Q: The target is a phosphoesterase from the Terrabacteria group, possibly shown as a single domain. What are the sequences?

A: Both chains are numbered sequentially.

Target sequence: MKALIISDIHGSSYYLKKVLDNECYFDKLIILGDILYHGPRNDLPYGYNPKEVIKILNNLKTKIIAVKGNCEAYVDQMVLDFPICESSFVSMNNLDLFLTHGHLINEEHPISLPYKTIVLYGHTHIHKISEVNGNTYLNPGSVSLAKGDKINSYAILENNKITIYDLNKNVLMQYSQSIKYE

Starting binder, 73 residues: QRSIRAFEFLIKAGFEMFLIVLSNEDAKEQAPRAIEILKENGYDLVKEDDDRYYFKHRDSDYQVEIRLDPIEN

The predicted pose of the binder on its target:
Amino acid sequence: MKALIISDIHGSSYYLKKVLDNECYFDKLIILGDILYHGPRNDLPYGYNPKEVIKILNNLKTKIIAVKGNCEAYVDQMVLDFPICESSFVSMNNLDLFLTHGHLINEEHPISLPYKTIVLYGHTHIHKISEVNGNTYLNPGSVSLAKGDKINSYAILENNKITIYDLNKNVLMQYSQSIKYE
Amino acid sequence: QRSIRAFEFLIKAGFEMFLIVLSNEDAKEQAPRAIEILKENGYDLVKEDDDRYYFKHRDSDYQVEIRLDPIEN
Repeated sequence: MKALIISDIHGSSYYLKKVLDNECYFDKLIILGDILYHGPRNDLPYGYNPKEVIKILNNLKTKIIAVKGNCEAYVDQMVLDFPICESSFVSMNNLDLFLTHGHLINEEHPISLPYKTIVLYGHTHIHKISEVNGNTYLNPGSVSLAKGDKINSYAILENNKITIYDLNKNVLMQYSQSIKYE
Repeated sequence: QRSIRAFEFLIKAGFEMFLIVLSNEDAKEQAPRAIEILKENGYDLVKEDDDRYYFKHRDSDYQVEIRLDPIEN
């Protein structure tokens, strides 16, 4: 199974399309929050068009697993045809994934989990892979509004690996998990 | 196994709306144990529809959906 992992779209249809042009096939689309809006007083990403983002994502609704970010308004659920959950647990490709936006649970405020559970989070707009208490914390970065090195990014889960790419499909970081008998 | 242990930790943490997706080939074999863990932790099954199971916690506003979506290759 192949999963496309994106976060912090902030209403950019331009960058959402660019990622989808790079990744024309996937079984699941994981969205780690902050989908449509970031407020009129914040920096807007290039190609800000929430109506077009809604249209694109609703056409993919059966593939989407989404968690709620801090920018999600209650009315966003009225226009998006897939549930925006508080958090999610996803077991795929023999990996255990905990999905959260990262504004509450993150590498600085971790949740107690069994070893080798992978925490997928966003919020910071900074792609990162770190280890906290035997768990991997992986942030795909922002597709549209990157901070830090200012490189927009996304991740692909395929096989036993999660790879973070820039928008030119260069590999930025990779995580892989070895399987042991238990 | 490992998925069951992570699942139980997260259920005990509690979330207002929690989605569980089981996508491995053994998803249907794991479902009975996942349902049992929810019941042991105060969740009641309130709806079952296709490969989806909906739970509501007895003493809180917590809700869980289990979705079975195994790989078909």

Q: How does the starting design sit?

A: Its first helix and first strand do most of the work. On the helix, the binder's Phe9 and Leu10 lie against the target's Leu113, while Arg2 forms a salt bridge with the target's Asp96. The binder's strand, residues 18 to 21, pairs backbone to backbone with the target's Ser87, Phe89 and Ser91. Nearby loops add Phe15, Ser23 and Asn24, and near the C-terminus Asp69 meets the target's Lys28. All of this is computed: the complexes are model-generated, and binding effects are predicted by scoring their interfaces, not measured.

Q: The first round makes three mutations: histidine in place of Phe9, arginine in place of Leu19 and threonine in place of Ile20. Phe9, on the helix, touches the target's Ser112, Leu113 and Pro114. On the strand, Leu19 touches Cys85 and Ile20 touches Phe89. Is the effect on affinity positive, negative or null?

A: Negative, by prediction, so the baseline stays as it is. His9 keeps only Pro114, while Arg19 and Thr20 hold their old contacts. Less greasy contact at position 9 is a plausible reason, but the three mutations aren't separated.

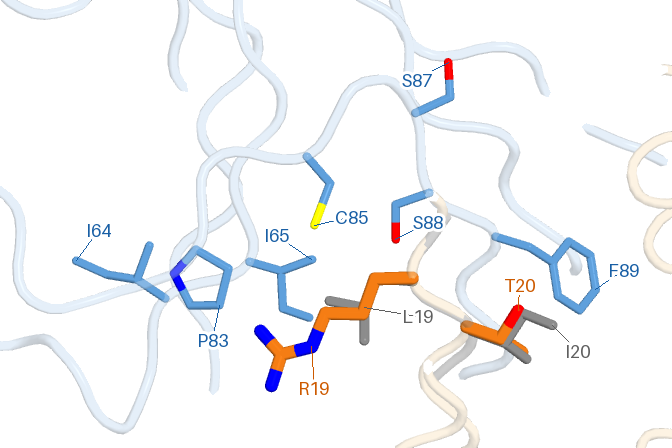
Arginine in place of Leu19 and threonine in place of Ile20, near the target's Cys85, Ser87 and Phe89; old side chains are gray, new ones orange and target residues blue. Each close-up shows one of several predicted models, with close polar atoms joined by dashes; the text follows the consensus of the predictions, so the two can differ.

Q: Next, threonine in place of Ser23 and valine in place of Arg67. Ser23, in the loop after the strand, touches the target's Met1 and Met92 and pairs through its backbone with Ser91. Arg67, on the fourth strand, only grazes Ile64 and Pro83. Do these confer improved recognition of the target?

A: No; predicted recognition is unaffected, and the baseline stands. Thr23 adds a side-chain hydrogen bond to the backbone of Ser91 but loses Met92. Val67 has no lasting contact, and Arg2 loses its salt bridge with Asp96. Gains and losses may simply cancel.

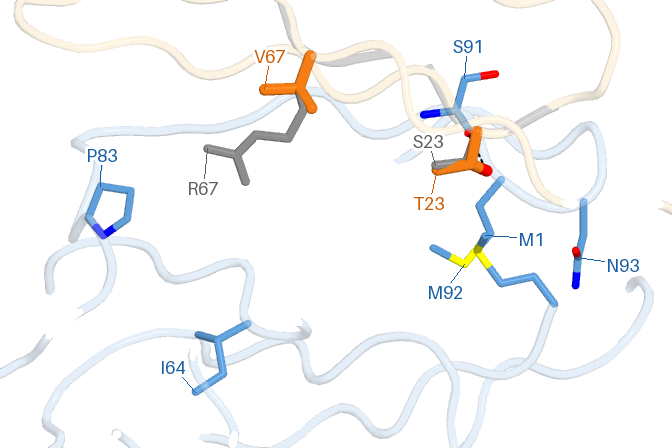
Threonine in place of Ser23 and valine in place of Arg67, with the target's Met1, Ile64, Pro83 and Ser91 among the residues drawn.

Q: Now tyrosine in place of Phe15 and leucine in place of Ser23. Phe15, in the loop after the helix, touches the target's Glu86, Ser87 and Phe98; Ser23 is as before. Is this variant predicted to be an improvement on the baseline?

A: No, it is a predicted step backward, and neither mutation is kept. Tyr15 loses Phe98, while Leu23 keeps its contacts and adds Lys28. Elsewhere, the binder's Phe18 also loses Phe98 and Ile20 loses Phe89. Tyrosine's added polarity may suit the spot beside Phe98 poorly, though the pair can't be untangled.

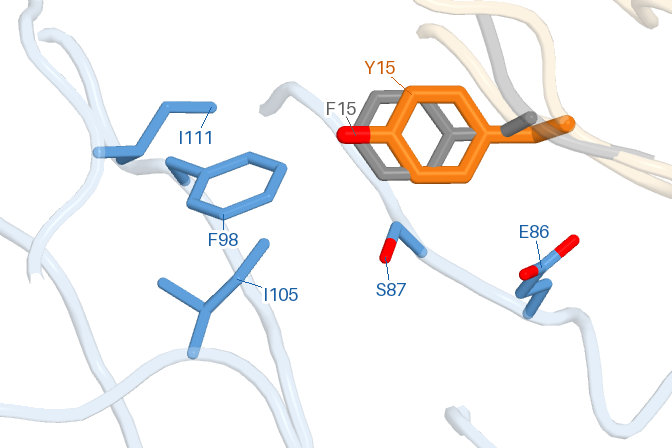
Tyrosine in place of Phe15, with the target's Glu86, Ser87 and Phe98 among the residues drawn.

Q: This round puts valine in place of Ser23 and tryptophan in place of Ile71. Ile71, in a loop near the C-terminus, rests on the target's Met1, which Ser23 also touches. Positive, negative or null for affinity?

A: Negative, according to the model, and the baseline is unchanged. Val23 keeps every contact Ser23 had, but Trp71 settles on nothing. Asn24 also loses Met92 and its hydrogen bonds to the backbone of Asn93 and Asn94. Tryptophan is probably too bulky to rest on Met1 as isoleucine does.

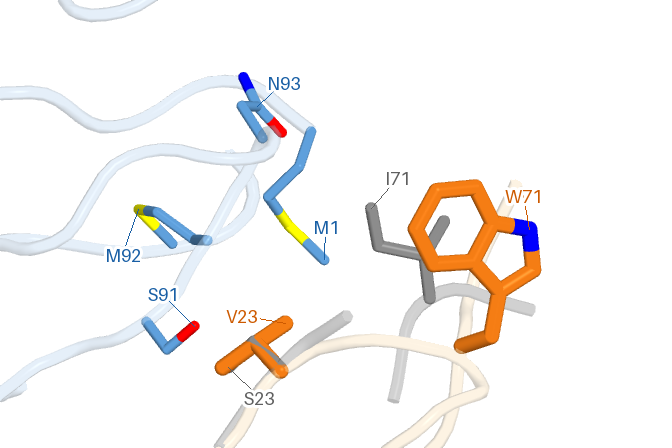
Valine in place of Ser23 and tryptophan in place of Ile71, near the target's Met1, Ser91 and Met92.

Q: Consider isoleucine in place of Ala6 and aspartate in place of Glu16. Ala6, on the helix, touches the target's Phe89 and Pro114. Glu16, in the following loop, has a backbone hydrogen bond to Glu86 and sits near that residue's like charge. Do they improve recognition?

A: Yes, predicted recognition improves, and both mutations enter the baseline. Ile6 keeps Phe89 and Pro114 and adds Asp96, Tyr115 and Thr117. Asp16 makes only glancing contact with Glu86 and Ser87. Arg2 and Arg5 also reach Tyr115. The larger hydrophobic side chain at position 6 likely helps by covering more surface, but Asp16's share is unknown.

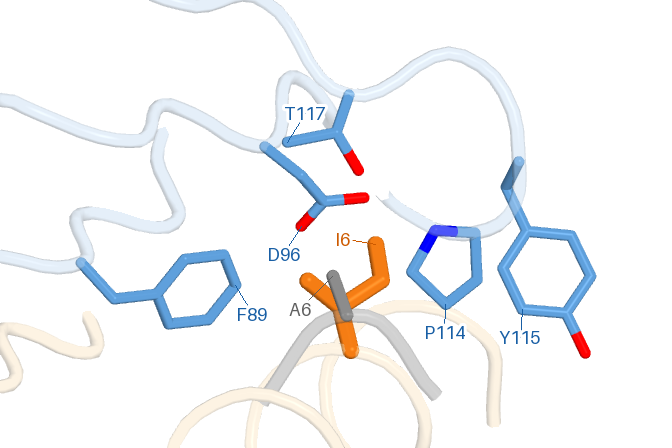
Isoleucine in place of Ala6, near the target's Phe89, Asp96, Pro114, Tyr115 and Thr117.

Q: On that baseline, leucine replaces both Phe18 and Ser23. Phe18, on the strand, covers the target's Ser87, Ser88, Phe89 and Phe98; Ser23 still touches Met1 and Met92. Is the variant expected to beat the baseline?

A: No, it is expected to be a step backward, so Phe18 and Ser23 stay. Leu18 keeps the two serines but loses both phenylalanines, while Leu23 adds Lys28. Ser3 and Ile20 also lose Phe89. The smaller, non-aromatic Leu18 may cover too little, though Leu23 came with it.

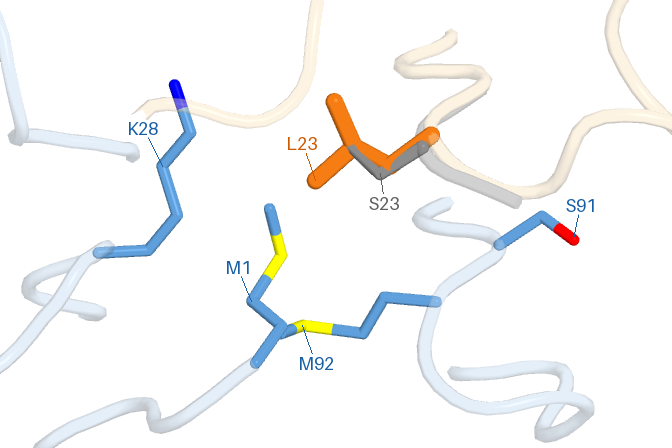
Leucine in place of Ser23, near the target's Met1, Lys28, Ser91 and Met92.

Q: Three mutations together: arginine in place of Asp16, leucine in place of Phe18 and glutamine in place of Leu19. Asp16 lies loosely by the target's Glu86 and Ser87, Phe18 is as just described, and Leu19 touches Cys85 while its backbone pairs with Ser87 and Phe89. What is the effect on affinity?

A: Negative in the predictions, and none is adopted. Arg16 gains a backbone hydrogen bond to Glu86, but no salt bridge appears. Leu18 again loses both phenylalanines, and Gln19 keeps Leu19's contacts. Arg2 and Arg5 lose Tyr115. Reduced aromatic contact at position 18 is one possible cause among several.

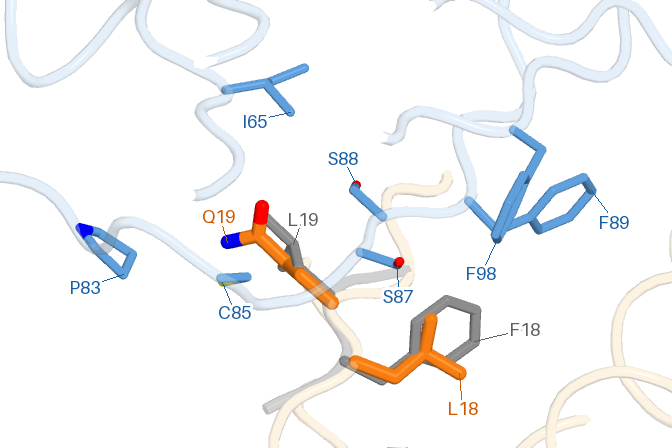
Glutamine in place of Leu19 and leucine in place of Phe18, with the target's Cys85, Ser87, Phe89 and Phe98 among the residues drawn.

Q: Now threonine in place of Ser3, asparagine in place of Met17 and valine in place of Ile20. Ser3, on the helix, and Ile20, on the strand, both touch the target's Phe89. Met17, in the loop between them, touches Glu86 and pairs with its backbone. Is recognition improved?

A: Yes, the model expects better recognition, and all three join the baseline. Thr3 keeps Phe89 and gains hydrogen bonds to Ser91 and Asp96. Asn17 keeps Glu86 and adds Cys85, and Val20 holds Phe89. Thr3's mix of greasy and polar contact is an attractive explanation, but the three aren't tested apart.

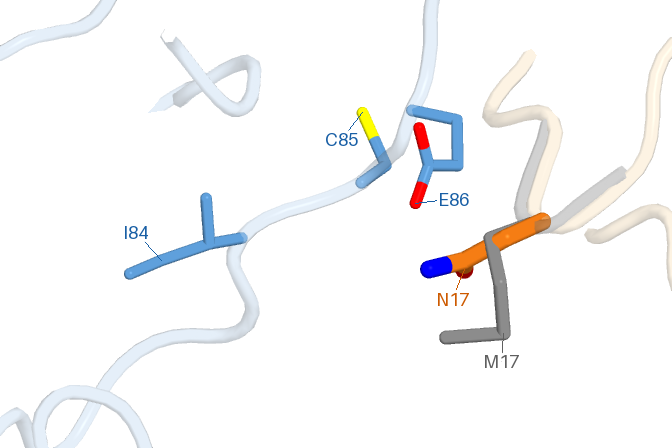
Asparagine in place of Met17, near the target's Ile84, Cys85 and Glu86.

Q: Next come tyrosine in place of Thr3 and tryptophan in place of Val21. Thr3 has the contacts just described. Val21, on the strand, touches the target's Ile65 and Val90 and pairs with the backbone of Phe89 and Ser91. Is this predicted to improve on the baseline?

A: No, it is predicted to be a large step backward, and the baseline holds. Tyr3 keeps Phe89 and the Asp96 hydrogen bond but loses the one to Ser91. Trp21 trades Val90 for Lys28, with its backbone pairing intact. Asn24 loses its hydrogen bond to Ser91, and Ile71 loses Met1. Two much larger side chains may crowd the interface; which one costs more is unclear.

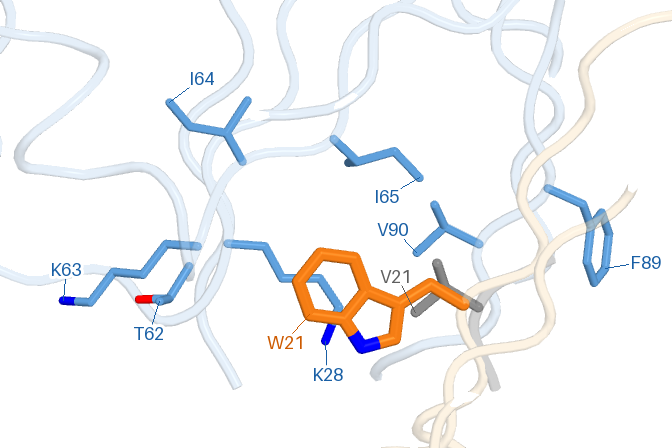
Tryptophan in place of Val21, with the target's Lys28, Ile65, Phe89 and Val90 among the residues drawn.

Q: A milder pair: glutamine in place of Leu19 and valine in place of Ile71. Leu19 touches the target's Cys85 beside its backbone pairing, and Ile71 touches Met1. Positive, negative or null?

A: Null, as predicted, so neither is carried forward. Gln19 and Val71 keep the contacts of the residues they replace. Arg67 gains hydrogen bonds to the backbone of Thr62 and Ile64 but comes near Lys28's like charge. Position 19 probably tolerates the swap because much of its contact is through the backbone.

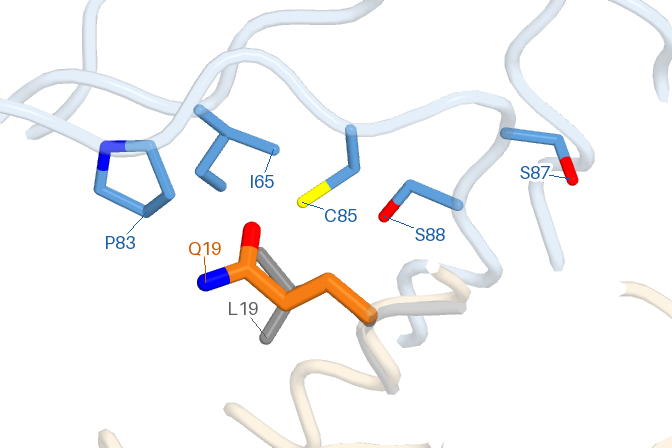
Glutamine in place of Leu19, with the target's Cys85, Ser87 and Ser88 among the residues drawn.

Q: Then lysine in place of Thr3, tyrosine in place of Phe15 and leucine in place of Asn24. Thr3 touches the target's Phe89 and hydrogen-bonds to Ser91 and Asp96. Phe15 now touches Phe98 and Ile111. Asn24, in the loop after the strand, touches Met92 and hydrogen-bonds to Ser91 and the backbone of Asn93 and Asn94. Does recognition improve?

A: No, predicted recognition worsens greatly, and all three are dropped. The model can't place this variant reliably, so there are no new contacts to interpret. One likely contributor is Leu24, whose side chain can't form Asn24's hydrogen bonds, but the mutations aren't isolated.

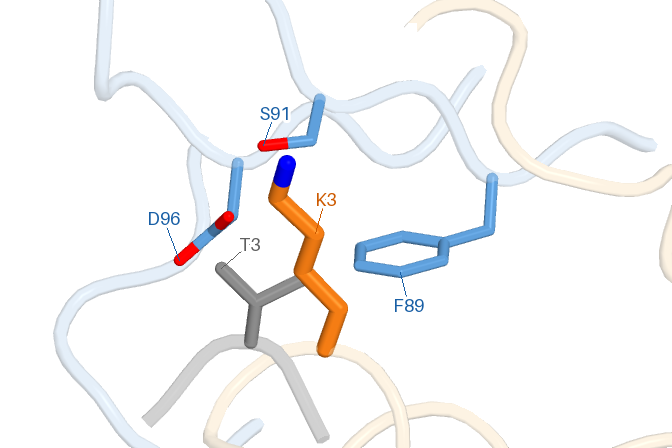
Lysine in place of Thr3, near the target's Phe89, Ser91 and Asp96.

Q: What about asparagine in place of Ile6, leucine in place of Phe18 and glutamate in place of Asn24? Ile6 touches the target's Phe89, Asp96, Tyr115 and Thr117. Phe18 now touches Ser87, Ser88 and Phe89, and Asn24 is as before. Is it a predicted improvement?

A: No, roughly equal by prediction, and the baseline remains. Asn6 hydrogen-bonds to Asp96, Thr117 and the backbone of Tyr115. Leu18 loses Phe89. Glu24 keeps Asn24's hydrogen bonds and adds one to the backbone of Met92, but Arg2 loses its salt bridge with Asp96. New polar contacts may be offsetting the losses.

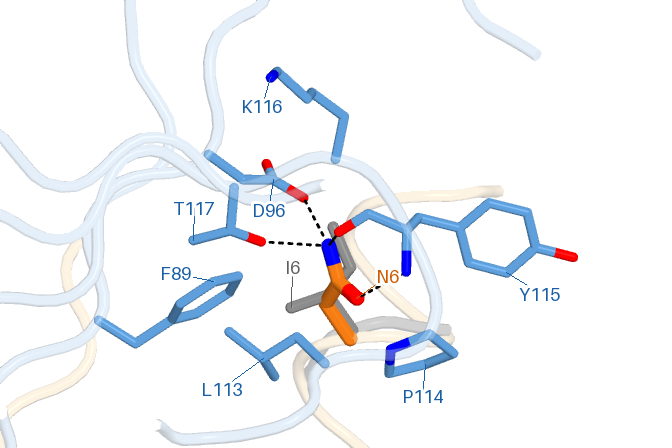
Asparagine in place of Ile6, with the target's Asp96, Tyr115 and Thr117 among the residues drawn.

Q: Leucine in place of both Phe18 and Ser23 returns, now on the newer baseline. Phe18 touches the target's Ser87, Ser88 and Phe89; Ser23 touches Met1 and Met92. What is the effect this time?

A: Null, the model says, and neither is adopted. Leu18 loses Phe89 and Leu23 adds Lys28, much as before. Phe9 gains Ile111 and Phe15 gains Ile105, while Leu10 loses Leu113. The same pair looked worse on the earlier baseline, so the surrounding sequence seems to matter, but the contacts don't settle why.

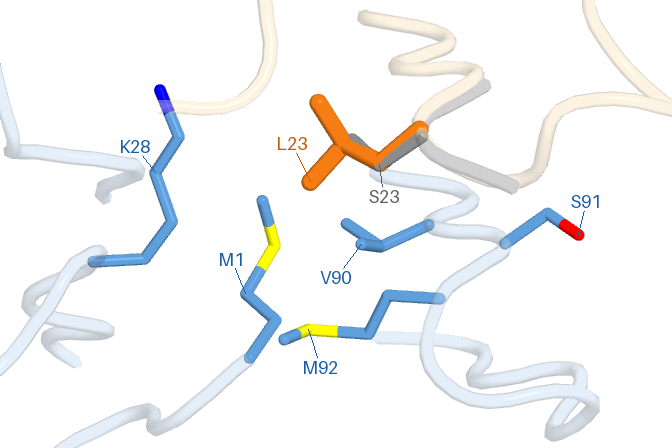
Leucine in place of Ser23 on the newer baseline, with the target's Met1, Lys28 and Met92 among the residues drawn.

Q: Now leucine in place of Thr3 and serine in place of Asn24. Both old residues hydrogen-bond to the target's Ser91; Thr3 also bonds to Asp96, and Asn24 to the backbone of Asn93 and Asn94. Do these mutations help recognition?

A: No, recognition is predicted to worsen, and the baseline is kept. Leu3 holds Phe89 but loses both hydrogen bonds. Ser24 is left with a glancing contact to Ser91. Lost polar contact at both positions is the likely reason, with the shares unknown.

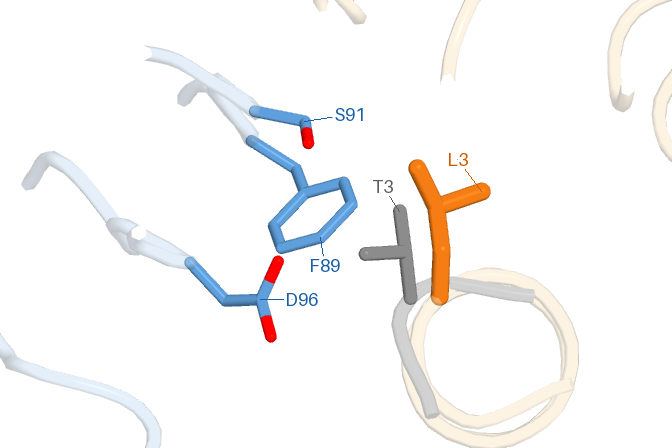
Leucine in place of Thr3, near the target's Phe89, Ser91 and Asp96.

Q: Next, methionine in place of Asn17 and tyrosine in place of Val20. Asn17 touches the target's Cys85 and Glu86 and pairs with the latter's backbone; Val20 touches Phe89. Is this variant predicted to beat the baseline?

A: No, a predicted step backward, so Asn17 and Val20 stay. Met17 keeps Cys85 and gains backbone pairing with Ser87, but its side chain leaves Glu86. Tyr20 still touches Phe89. Thr3 loses its hydrogen bond to Ser91, and Ile71 loses Met1. The contacts give no clear single cause.

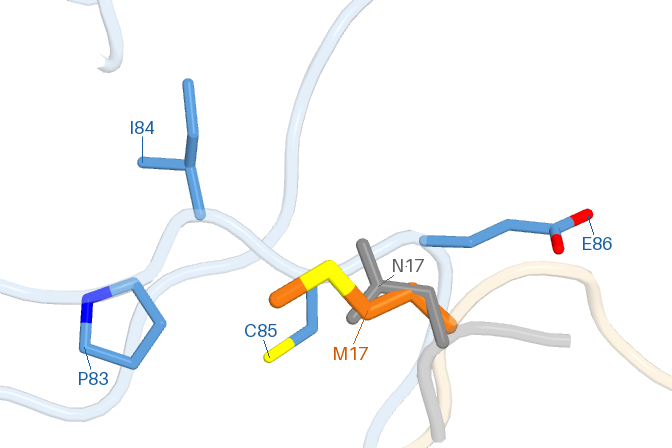
Methionine in place of Asn17, near the target's Pro83, Ile84, Cys85 and Glu86.

Q: And histidine in place of Phe9, leucine in place of Phe18 and glutamate in place of Asn24? Phe9 now touches the target's Leu113 and Pro114; Phe18 and Asn24 are as before. Positive, negative or null?

A: Null in the predictions, and the baseline is unchanged. His9 keeps both contacts, adds Ser112 and hydrogen-bonds to its backbone. Leu18 loses Phe89. Glu24 hydrogen-bonds to the backbone of Met92, Asn93 and Asn94 but loses its bond to Ser91. Here too, polar gains may balance what is lost.

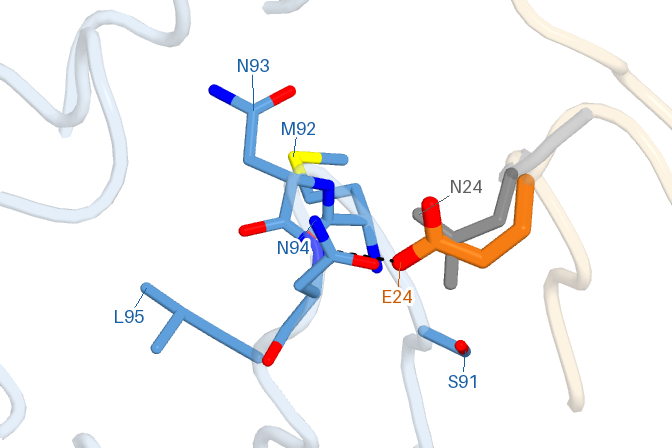
Glutamate in place of Asn24, with the target's Ser91, Met92, Asn93 and Asn94 among the residues drawn.

Q: Which design ends up best?

A: The baseline set by threonine at 3, asparagine at 17 and valine at 20, on top of isoleucine at 6 and aspartate at 16. It is predicted to bind better than the starting design; whether it binds at all is untested.

Final binder sequence: QRTIRIFEFLIKAGFDNFLVVLSNEDAKEQAPRAIEILKENGYDLVKEDDDRYYFKHRDSDYQVEIRLDPIEN

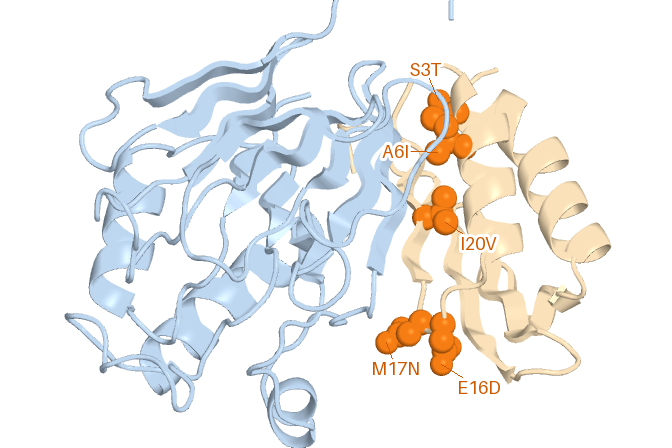
The whole final complex, with the target pale blue, the binder pale orange and the side chains that differ from the start shown as orange spheres.

Q: So what does this target want from a binder?

A: The predictions favor a helix that is greasy where it meets the target's Phe89, Leu113 and Pro114, with polar groups near Asp96 and Ser91. Position 6 favors isoleucine over alanine, though asparagine holds level in a combination. Position 3 favors a small residue with both characters, such as threonine; variants with tyrosine, lysine or leucine there all fare worse, always alongside other mutations. Position 9 suits phenylalanine, with histidine less consistent.

On the strand, keep the backbone pairing with Ser87, Phe89 and Ser91. Phenylalanine at 18 is the safer choice, since leucine ranges from level to worse. Position 19 tolerates glutamine, and a modest valine at 21 looks wiser than tryptophan.

In the loops, phenylalanine at 15 looks preferable to tyrosine, and asparagine at 17 to methionine. Position 24 wants a side chain that can hydrogen-bond around Ser91 to Asn94: asparagine does, glutamate holds level, and variants with leucine or serine fare worse. At 71, isoleucine or valine can rest on Met1, where tryptophan finds no hold. Above all, avoid oversized side chains at tight spots and the loss of polar contacts to Ser91 and Asp96. Most of these mutations were tried in company, so each lesson is a lean, not a proof.